# Swapping side chains in a nanobody against a DUF4339 protein

The target was a DUF4339 domain-containing protein from Erysipelotrichaceae.

Target sequence: MDAGSEKIWYYMKNDGSRDKYGPYSDKELSNLISKGILDGNDWIWMPDLSQWMKIGNTIYSFYLTESSEFENDFNI

Starting nanobody, numbered sequentially: QVQLQESGGGLVQPGGSLRLSCAASGSSRTPSVMGWYRQDPGKGRELVALISKDGMTKYAGSVKGRFTISRDNAKNTVYLEMSSLKPEDTAVYYCNAVLLLSSTRRRKFWGQGTQVTVSS

Structure prediction before any mutation:
Amino acid sequence: MDAGSEKIWYYMKNDGSRDKYGPYSDKELSNLISKGILDGNDWIWMPDLSQWMKIGNTIYSFYLTESSEFENDFNI
Amino acid sequence: QVQLQESGGGLVQPGGSLRLSCAASGSSRTPSVMGWYRQDPGKGRELVALISKDGMTKYAGSVKGRFTISRDNAKNTVYLEMSSLKPEDTAVYYCNAVLLLSSTRRRKFWGQGTQVTVSS
């Protein structure tokens, strides 16, 4: 709810290492994504979640890089 | 091209309820995120609520407990059930959808807005 206040988020890169990093606030997590350090295939988790979630399937996919108005050939 | 079609806005008395709907068309992909923003004249857009494909939600503090966001992934449609409406909820409400182009890139789409007015 409140962006950037509580440090509750952990991440794992989708690289097979299973190294866990955290805790991060909502704002810190959002920045990691917007800077390209994390992408949609990477995993995030917080204590209330029963399992890790791919960033691309979460609300944090919002912070991925914006495409130009002229899209690739995917049919959207 | 993706198009967002909003409905459900209108005039309501304080304490009343409205249900907003927004359907995304023109895409074969299920949006990763759908949601609602609102804007008062002369101000920037503010987040109201978001919901991800997996059902993760986020609400602005000012609407928590009064608004409920939901979505139907098969219909690419997002809903906002608004209850206990207050005059300060008066705004143009904009539907938003996020489609992933790749693991690193996404594209946002916006509706044209629907007016919600809370007044006695």

Nothing was measured at the bench: all structures and effects on binding are model predictions.

## Trial 1: leucine 50 to methionine, leucine 99 to isoleucine

In the starting binder, the first parent, Leu50 in CDR2 grazed the target's Ile59, and Leu99 in CDR3 had no lasting contact. Predicted binding after the swaps was better than the parent's. Met50 rested against Ile59 and Ile99 reached the target's Ile76, so either may have added hydrophobic contact. This design became the parent.

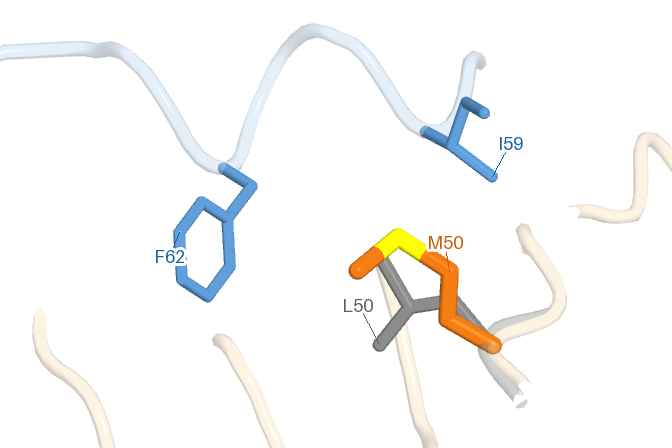
Leucine 50 to methionine near target Ile59 and Phe62, with the old side chain gray, the new one orange and target residues blue. Only one of the repeated predictions is pictured each time, with dashes for its possible hydrogen bonds; the discussion ignores those that don't recur across predictions.

## Trial 2: leucine 101 to glutamate, arginine 105 to lysine

In CDR3, Leu101 touched the target's Ser67, Phe74 and Ile76, while Arg105 touched Ser67 and formed a salt bridge with Glu71. Carrying both swaps, the binder was predicted to interact more weakly. Glu101 hydrogen-bonded to Ser67 but lost the hydrophobic partners, and Lys105 lay against target Thr65 and Ser67 without the bridge. Either loss could explain why the parent stayed.

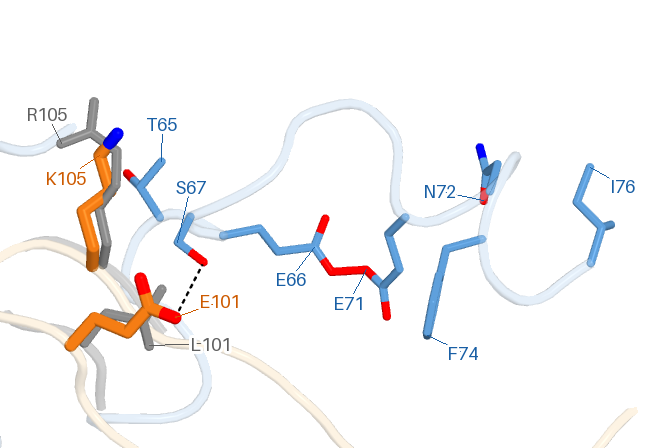
Leucine 101 to glutamate and arginine 105 to lysine near target Ser67, Glu71, Phe74 and Ile76.

## Trial 3: serine 32 to asparagine, valine 33 to glycine

In CDR1, Ser32 hydrogen-bonded to the target's Ser61, and Val33 leaned on its Ile59. The swaps were predicted to weaken binding greatly and were dropped. The variant could not be placed reliably, though glycine would remove a hydrophobic contact and asparagine might disturb the hydrogen bond.

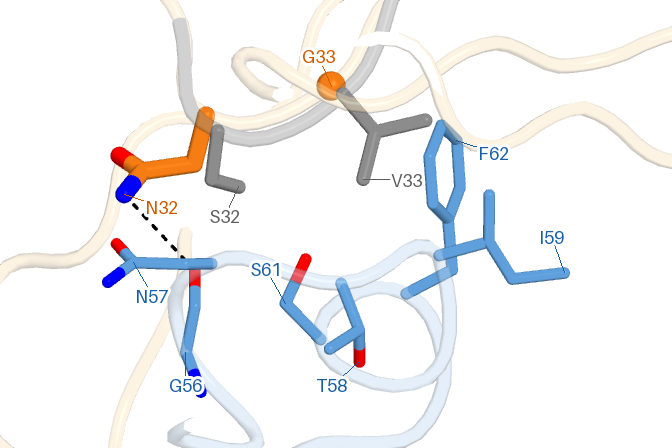
Serine 32 to asparagine and valine 33 to glycine near target Ile59 and Ser61.

## Trial 4: serine 103 to valine

Ser103 in CDR3 shared a backbone hydrogen bond with the target's Gly40. The valine variant was predicted to bind far more weakly and was discarded. No dependable complex emerged. Valine branches close to the backbone and may have disfavored the loop shape that bond required.

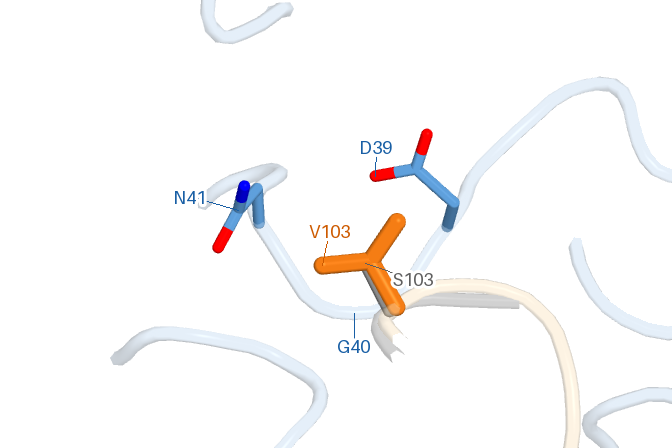
Serine 103 to valine near target Asp39, Gly40 and Asn41.

## Trial 5: valine 33 to asparagine

The binder's Val33 sat against the target's Ile59. With asparagine swapped in, it ended up a weaker binder in the prediction, so valine stayed. Asn33 kept that contact and added hydrogen bonds to the Ile59 backbone and target Ser61. These probably did not repay the cost of stripping water from an amide beside a hydrophobic residue.

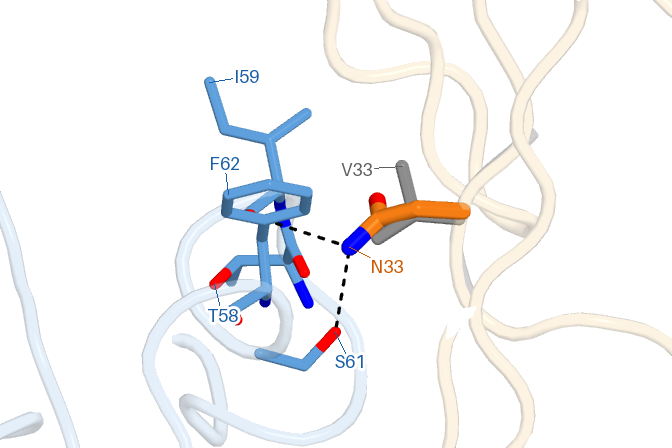
Valine 33 to asparagine near target Ile59, Ser61 and Phe62.

## Trial 6: serine 32 to asparagine, valine 33 to serine

The binder's Ser32 and Val33 met the target's Ser61 and Ile59, respectively. Computed binding after these swaps was far worse than the parent's, and neither was kept. The binding geometry was unresolved. As in trial 3, Asn32 came with a loss of hydrophobic bulk at 33, so their effects could not be separated.

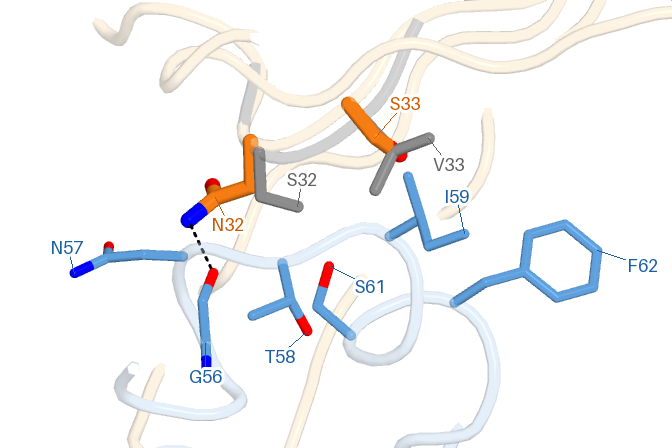
Serine 32 to asparagine and valine 33 to serine near target Ile59 and Ser61.

## Trial 7: arginine 106 to tyrosine

Arg106 in CDR3 hydrogen-bonded to the backbone of target Phe62 and Leu64, lay along Leu64 and Glu66, and formed a salt bridge with Glu66. Its own backbone paired with target Thr65 and Ser67. Carrying tyrosine, the binder had a much weaker predicted interaction, and the swap was rejected. No convincing placement was found; perhaps a rigid ring could not fit where a flexible chain had.

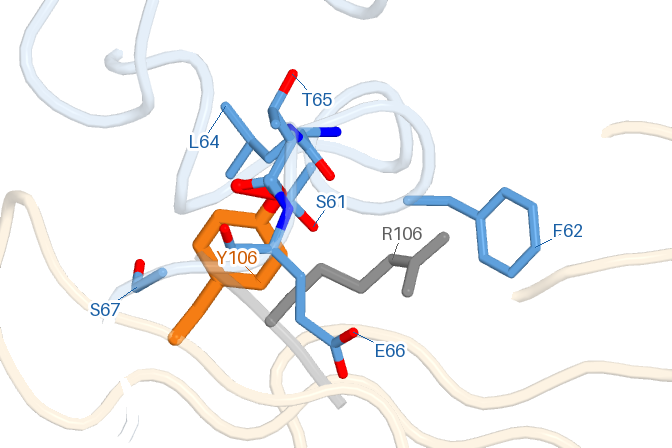
Arginine 106 to tyrosine near target Phe62, Leu64 and Glu66.

## Trial 8: arginine 106 to leucine

The binder's Arg106, with its salt bridge and hydrogen bonds to the target, was changed again. This swap was predicted to leave binding about unchanged, and the parent stayed. Leu106 kept the backbone pairing and nestled against target Phe62, Leu64, Thr65 and Glu66. The charge therefore seemed dispensable, provided the side chain fitted and the backbone bonds survived.

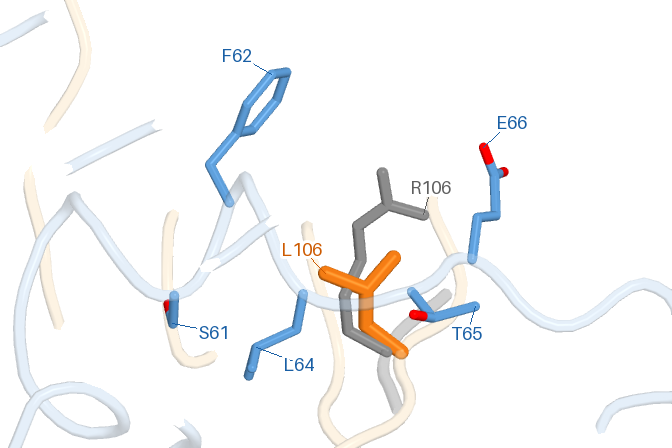
Arginine 106 to leucine near target Phe62, Leu64, Thr65 and Glu66.

## Trial 9: leucine 100 to isoleucine, arginine 105 to tyrosine

In CDR3, Leu100 touched the target's Gly56, while Arg105 met its Ser67 and Glu71. This variant was expected to bind far more weakly and was set aside. Its position on the target was uncertain, leaving altered branching at 100 and the lost charge at 105 as possible causes.

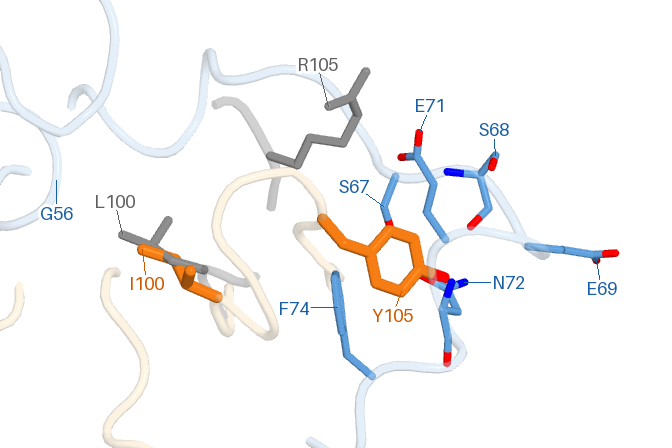
Leucine 100 to isoleucine and arginine 105 to tyrosine, overlaid on the parent's pose near target Gly56, Ser67 and Glu71.

## Trial 10: valine 33 to isoleucine

The binder's Val33 contacted the target's Ile59. Swapping in isoleucine gave a stronger predicted binder, which became the parent. Ile33 reached target Phe62 as well, probably burying more hydrophobic surface with its extra carbon. The binder's Lys53 and Asp54 also gained contacts with target Asn57, and its Leu100 with Leu64, while its Lys108 drew away from Phe62.

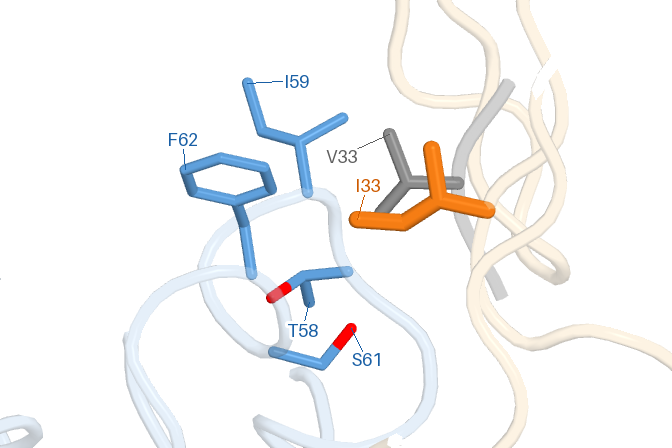
Valine 33 to isoleucine near target Ile59 and Phe62.

## Trial 11: arginine 107 to tyrosine

Arg107 in CDR3 formed a salt bridge with the target's Glu69. Predicted binding after the swap was far worse than the parent's, so arginine remained. The complex could not be modelled with confidence, but a long, positive side chain plausibly suited this acidic stretch better than a neutral ring.

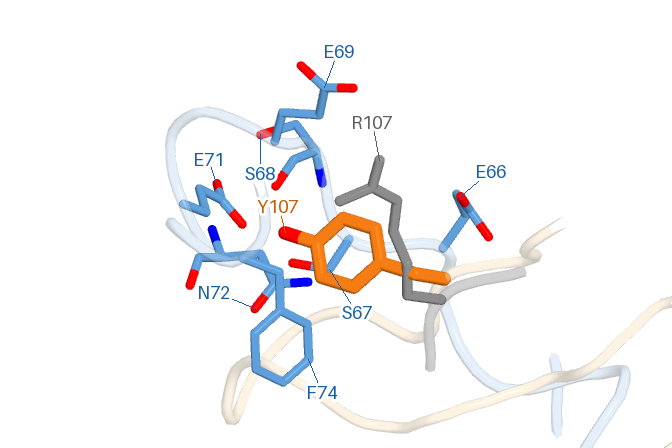
Arginine 107 to tyrosine, overlaid on the parent's pose near target Glu66, Glu69 and Glu71.

## Trial 12: serine 28 to threonine, serine 52 to glycine

Ser28 in CDR1 had no lasting contact. Ser52 in CDR2 hydrogen-bonded to the backbone of target Asn57 and touched Thr58 and Ile59. Carrying both swaps, the binder was predicted to interact more strongly, and it became the parent.

Thr28 only brushed target Ile76, and Gly52 only skimmed the serine's former partners. The binder's Ser32 gained a hydrogen bond to the target's Gly56 backbone and its Asp54 reached Thr58, although its Met56 left target Met53 and its Arg105 lost the salt bridge. Glycine may have let the loops resettle, but neither swap was tested alone.

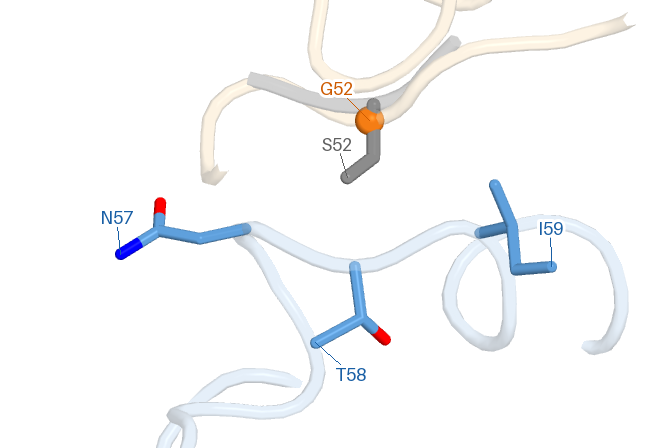
Serine 52 to glycine near target Asn57, Thr58 and Ile59.

## Trial 13: leucine 101 to tryptophan

The binder's Leu101 rested on the target's Ile76. The swap was predicted to weaken binding sharply and was dropped. Trp101 lay against target Asp73 instead, and the binder's Phe109 also lost Ile76. The large ring probably disrupted the hydrophobic cluster around the target's last residue.

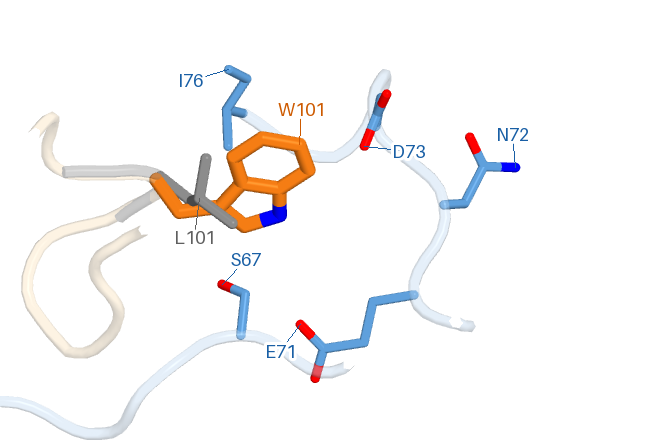
Leucine 101 to tryptophan near target Asp73 and Ile76.

## Trial 14: serine 32 to lysine, lysine 108 to aspartate

The binder's Ser32 hydrogen-bonded to target Gly56 and Ser61, while Lys108 in CDR3 grazed target Phe62 and Glu66. This variant bound far more weakly in the model and was discarded. Lys32 bonded to target Asn57 instead, and the binder's Lys53 and Asp54 lost contacts there. Asp108 put a negative charge near Glu66. Either disturbance could have outweighed the contacts gained elsewhere.

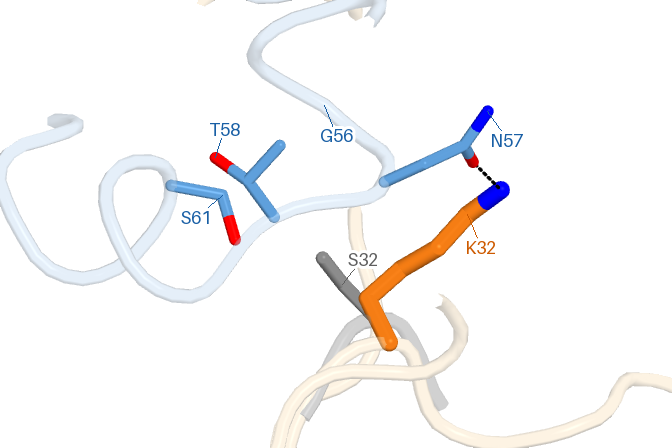
Serine 32 to lysine near target Gly56, Asn57 and Ser61.

## Trial 15: isoleucine 33 to valine, arginine 107 to tyrosine

The binder's Ile33 touched target Ile59 and Phe62, and its Arg107 now hydrogen-bonded to the target's Ser68 backbone. With both swaps it ended up a far weaker predicted binder, and the parent stayed. No reliable arrangement emerged. Both changes had looked unfavorable separately, in trials 10 and 11, so both probably contributed.

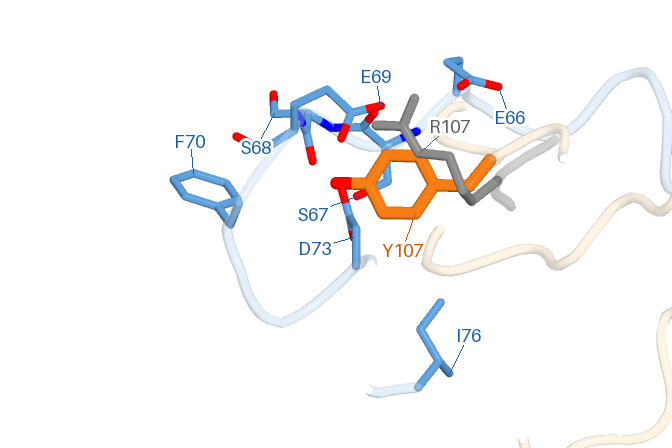
Arginine 107 to tyrosine, overlaid on the parent's pose near target Ser68 and Glu69.

## Trial 16: glycine 26 to glutamate, leucine 101 to phenylalanine

Gly26 in CDR1 brushed the target's Ile76, which the binder's Leu101 contacted directly. Computed binding after the swaps was worse than the parent's, and neither was kept. The new residues held no lasting contact, and the binder's Arg29 and Phe109 lost Ile76. The ring may have fitted poorly, or glutamate may have been repelled by the acidic tail.

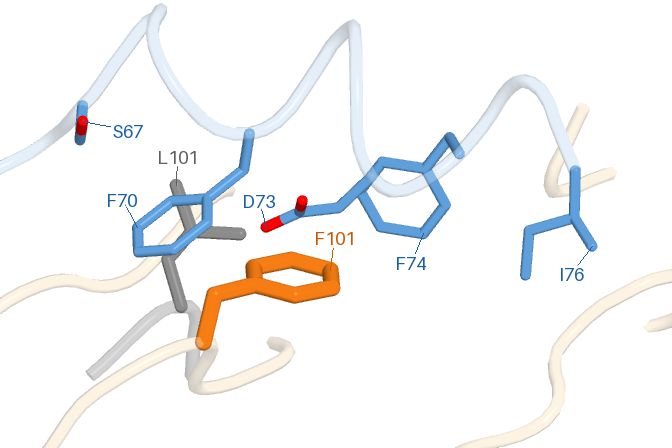
Leucine 101 to phenylalanine near target Phe74 and Ile76.

## Trial 17: threonine 57 to valine

Thr57 in CDR2 lay just within reach of the target's Ile59. Carrying valine, the binder roughly matched the parent in predicted binding and did not replace it. Val57 was equally peripheral, so exchanging a hydroxyl for a methyl probably mattered little.

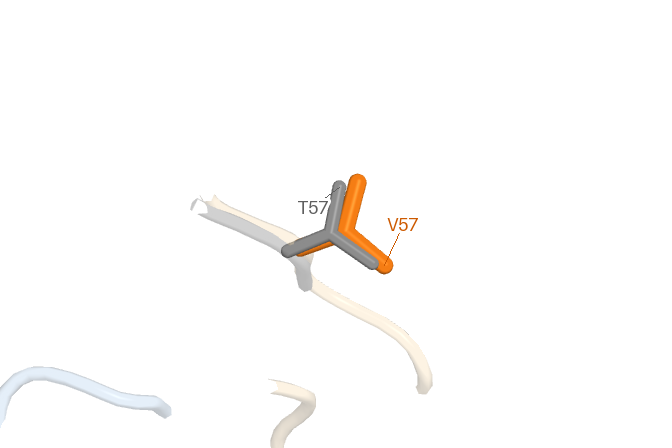
Threonine 57 to valine, with no target residue close enough to draw.

## Trial 18: serine 32 to glycine, leucine 101 to asparagine

The binder's Ser32 bonded to target Gly56 and Ser61, and its Leu101 touched Ile76. These swaps were predicted to weaken binding greatly and were rejected. Both new residues made only glancing contacts, and the binder's Arg29 and Phe109 again lost Ile76. Losing the hydrogen bonds, the hydrophobic cluster or both could account for this.

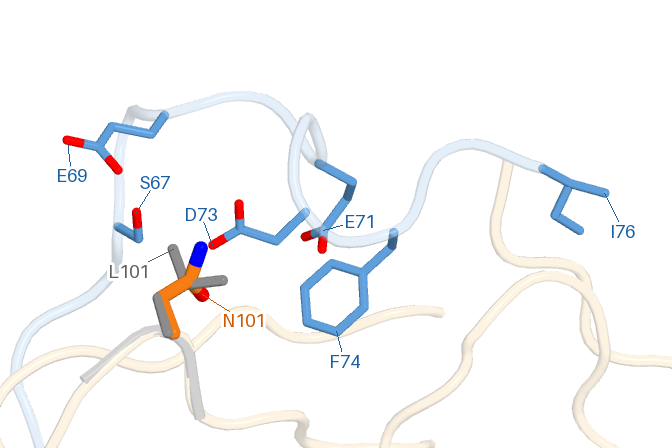
Leucine 101 to asparagine near target Ser67, Phe74 and Ile76.

## Trial 19: isoleucine 51 to asparagine, leucine 100 to isoleucine

Ile51 in CDR2 grazed the target's Ile59, and the binder's Leu100 sat against target Gly56 and Leu64. This variant was expected to bind far more weakly and was dropped. Asn51 stayed marginal, Ile100 loosened from its partners, and the binder's Ser32 and Thr104 lost target Gly56 and Asp39, respectively. Isoleucine may have fitted badly at 100, or a polar residue at 51 may have unsettled the nanobody's fold.

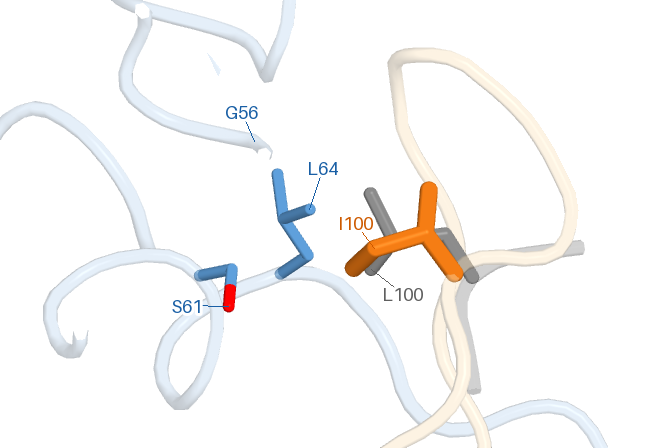
Leucine 100 to isoleucine near target Gly56, Ser61 and Leu64.

## The resulting design

The best design came from trial 12 and carried Thr28, Ile33, Met50, Gly52 and Ile99. It was predicted to bind far better than the starting nanobody, with moderate confidence in the modelled interface.

Final sequence: QVQLQESGGGLVQPGGSLRLSCAASGSTRTPSIMGWYRQDPGKGRELVAMIGKDGMTKYAGSVKGRFTISRDNAKNTVYLEMSSLKPEDTAVYYCNAVILLSSTRRRKFWGQGTQVTVSS

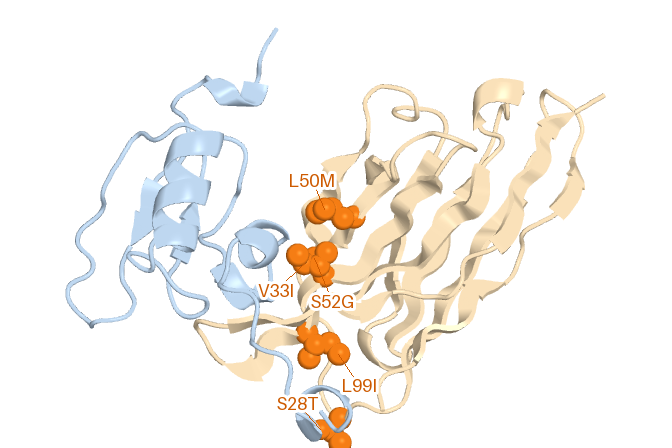
The final complex, with the target pale blue, the binder pale orange and side chains that differ from the start as orange spheres.

## What this target wants

The predictions favored hydrophobic cover for the target's helical Ile59 and Phe62. Isoleucine did best at binder position 33, with Met50, Met56 and Lys58 also meeting Ile59. Nearby, they favored keeping the binder's small, hydrogen-bonding Ser32 and its Leu100, although these were only ever changed in paired swaps. Target Ile76 formed another hydrophobic anchor, surrounded by the binder's Arg29, Ile99, Leu101 and Phe109.

Backbone hydrogen bonds carried much of the rest: binder positions 53 and 54 paired with target Asn57, 103 with Gly40, 104 with Thr65, and 106 with Thr65 and Ser67. The models preferred serine to valine at 103, accepted arginine or leucine at 106, and favored arginine at 107 beside the acidic tail.

The predictions argued against tyrosine at 106 or 107 and a polar residue at 33. Less cleanly, because most such swaps came in pairs, they disfavored aromatic or polar replacements for Leu101 and new negative charges near the target's acidic residues.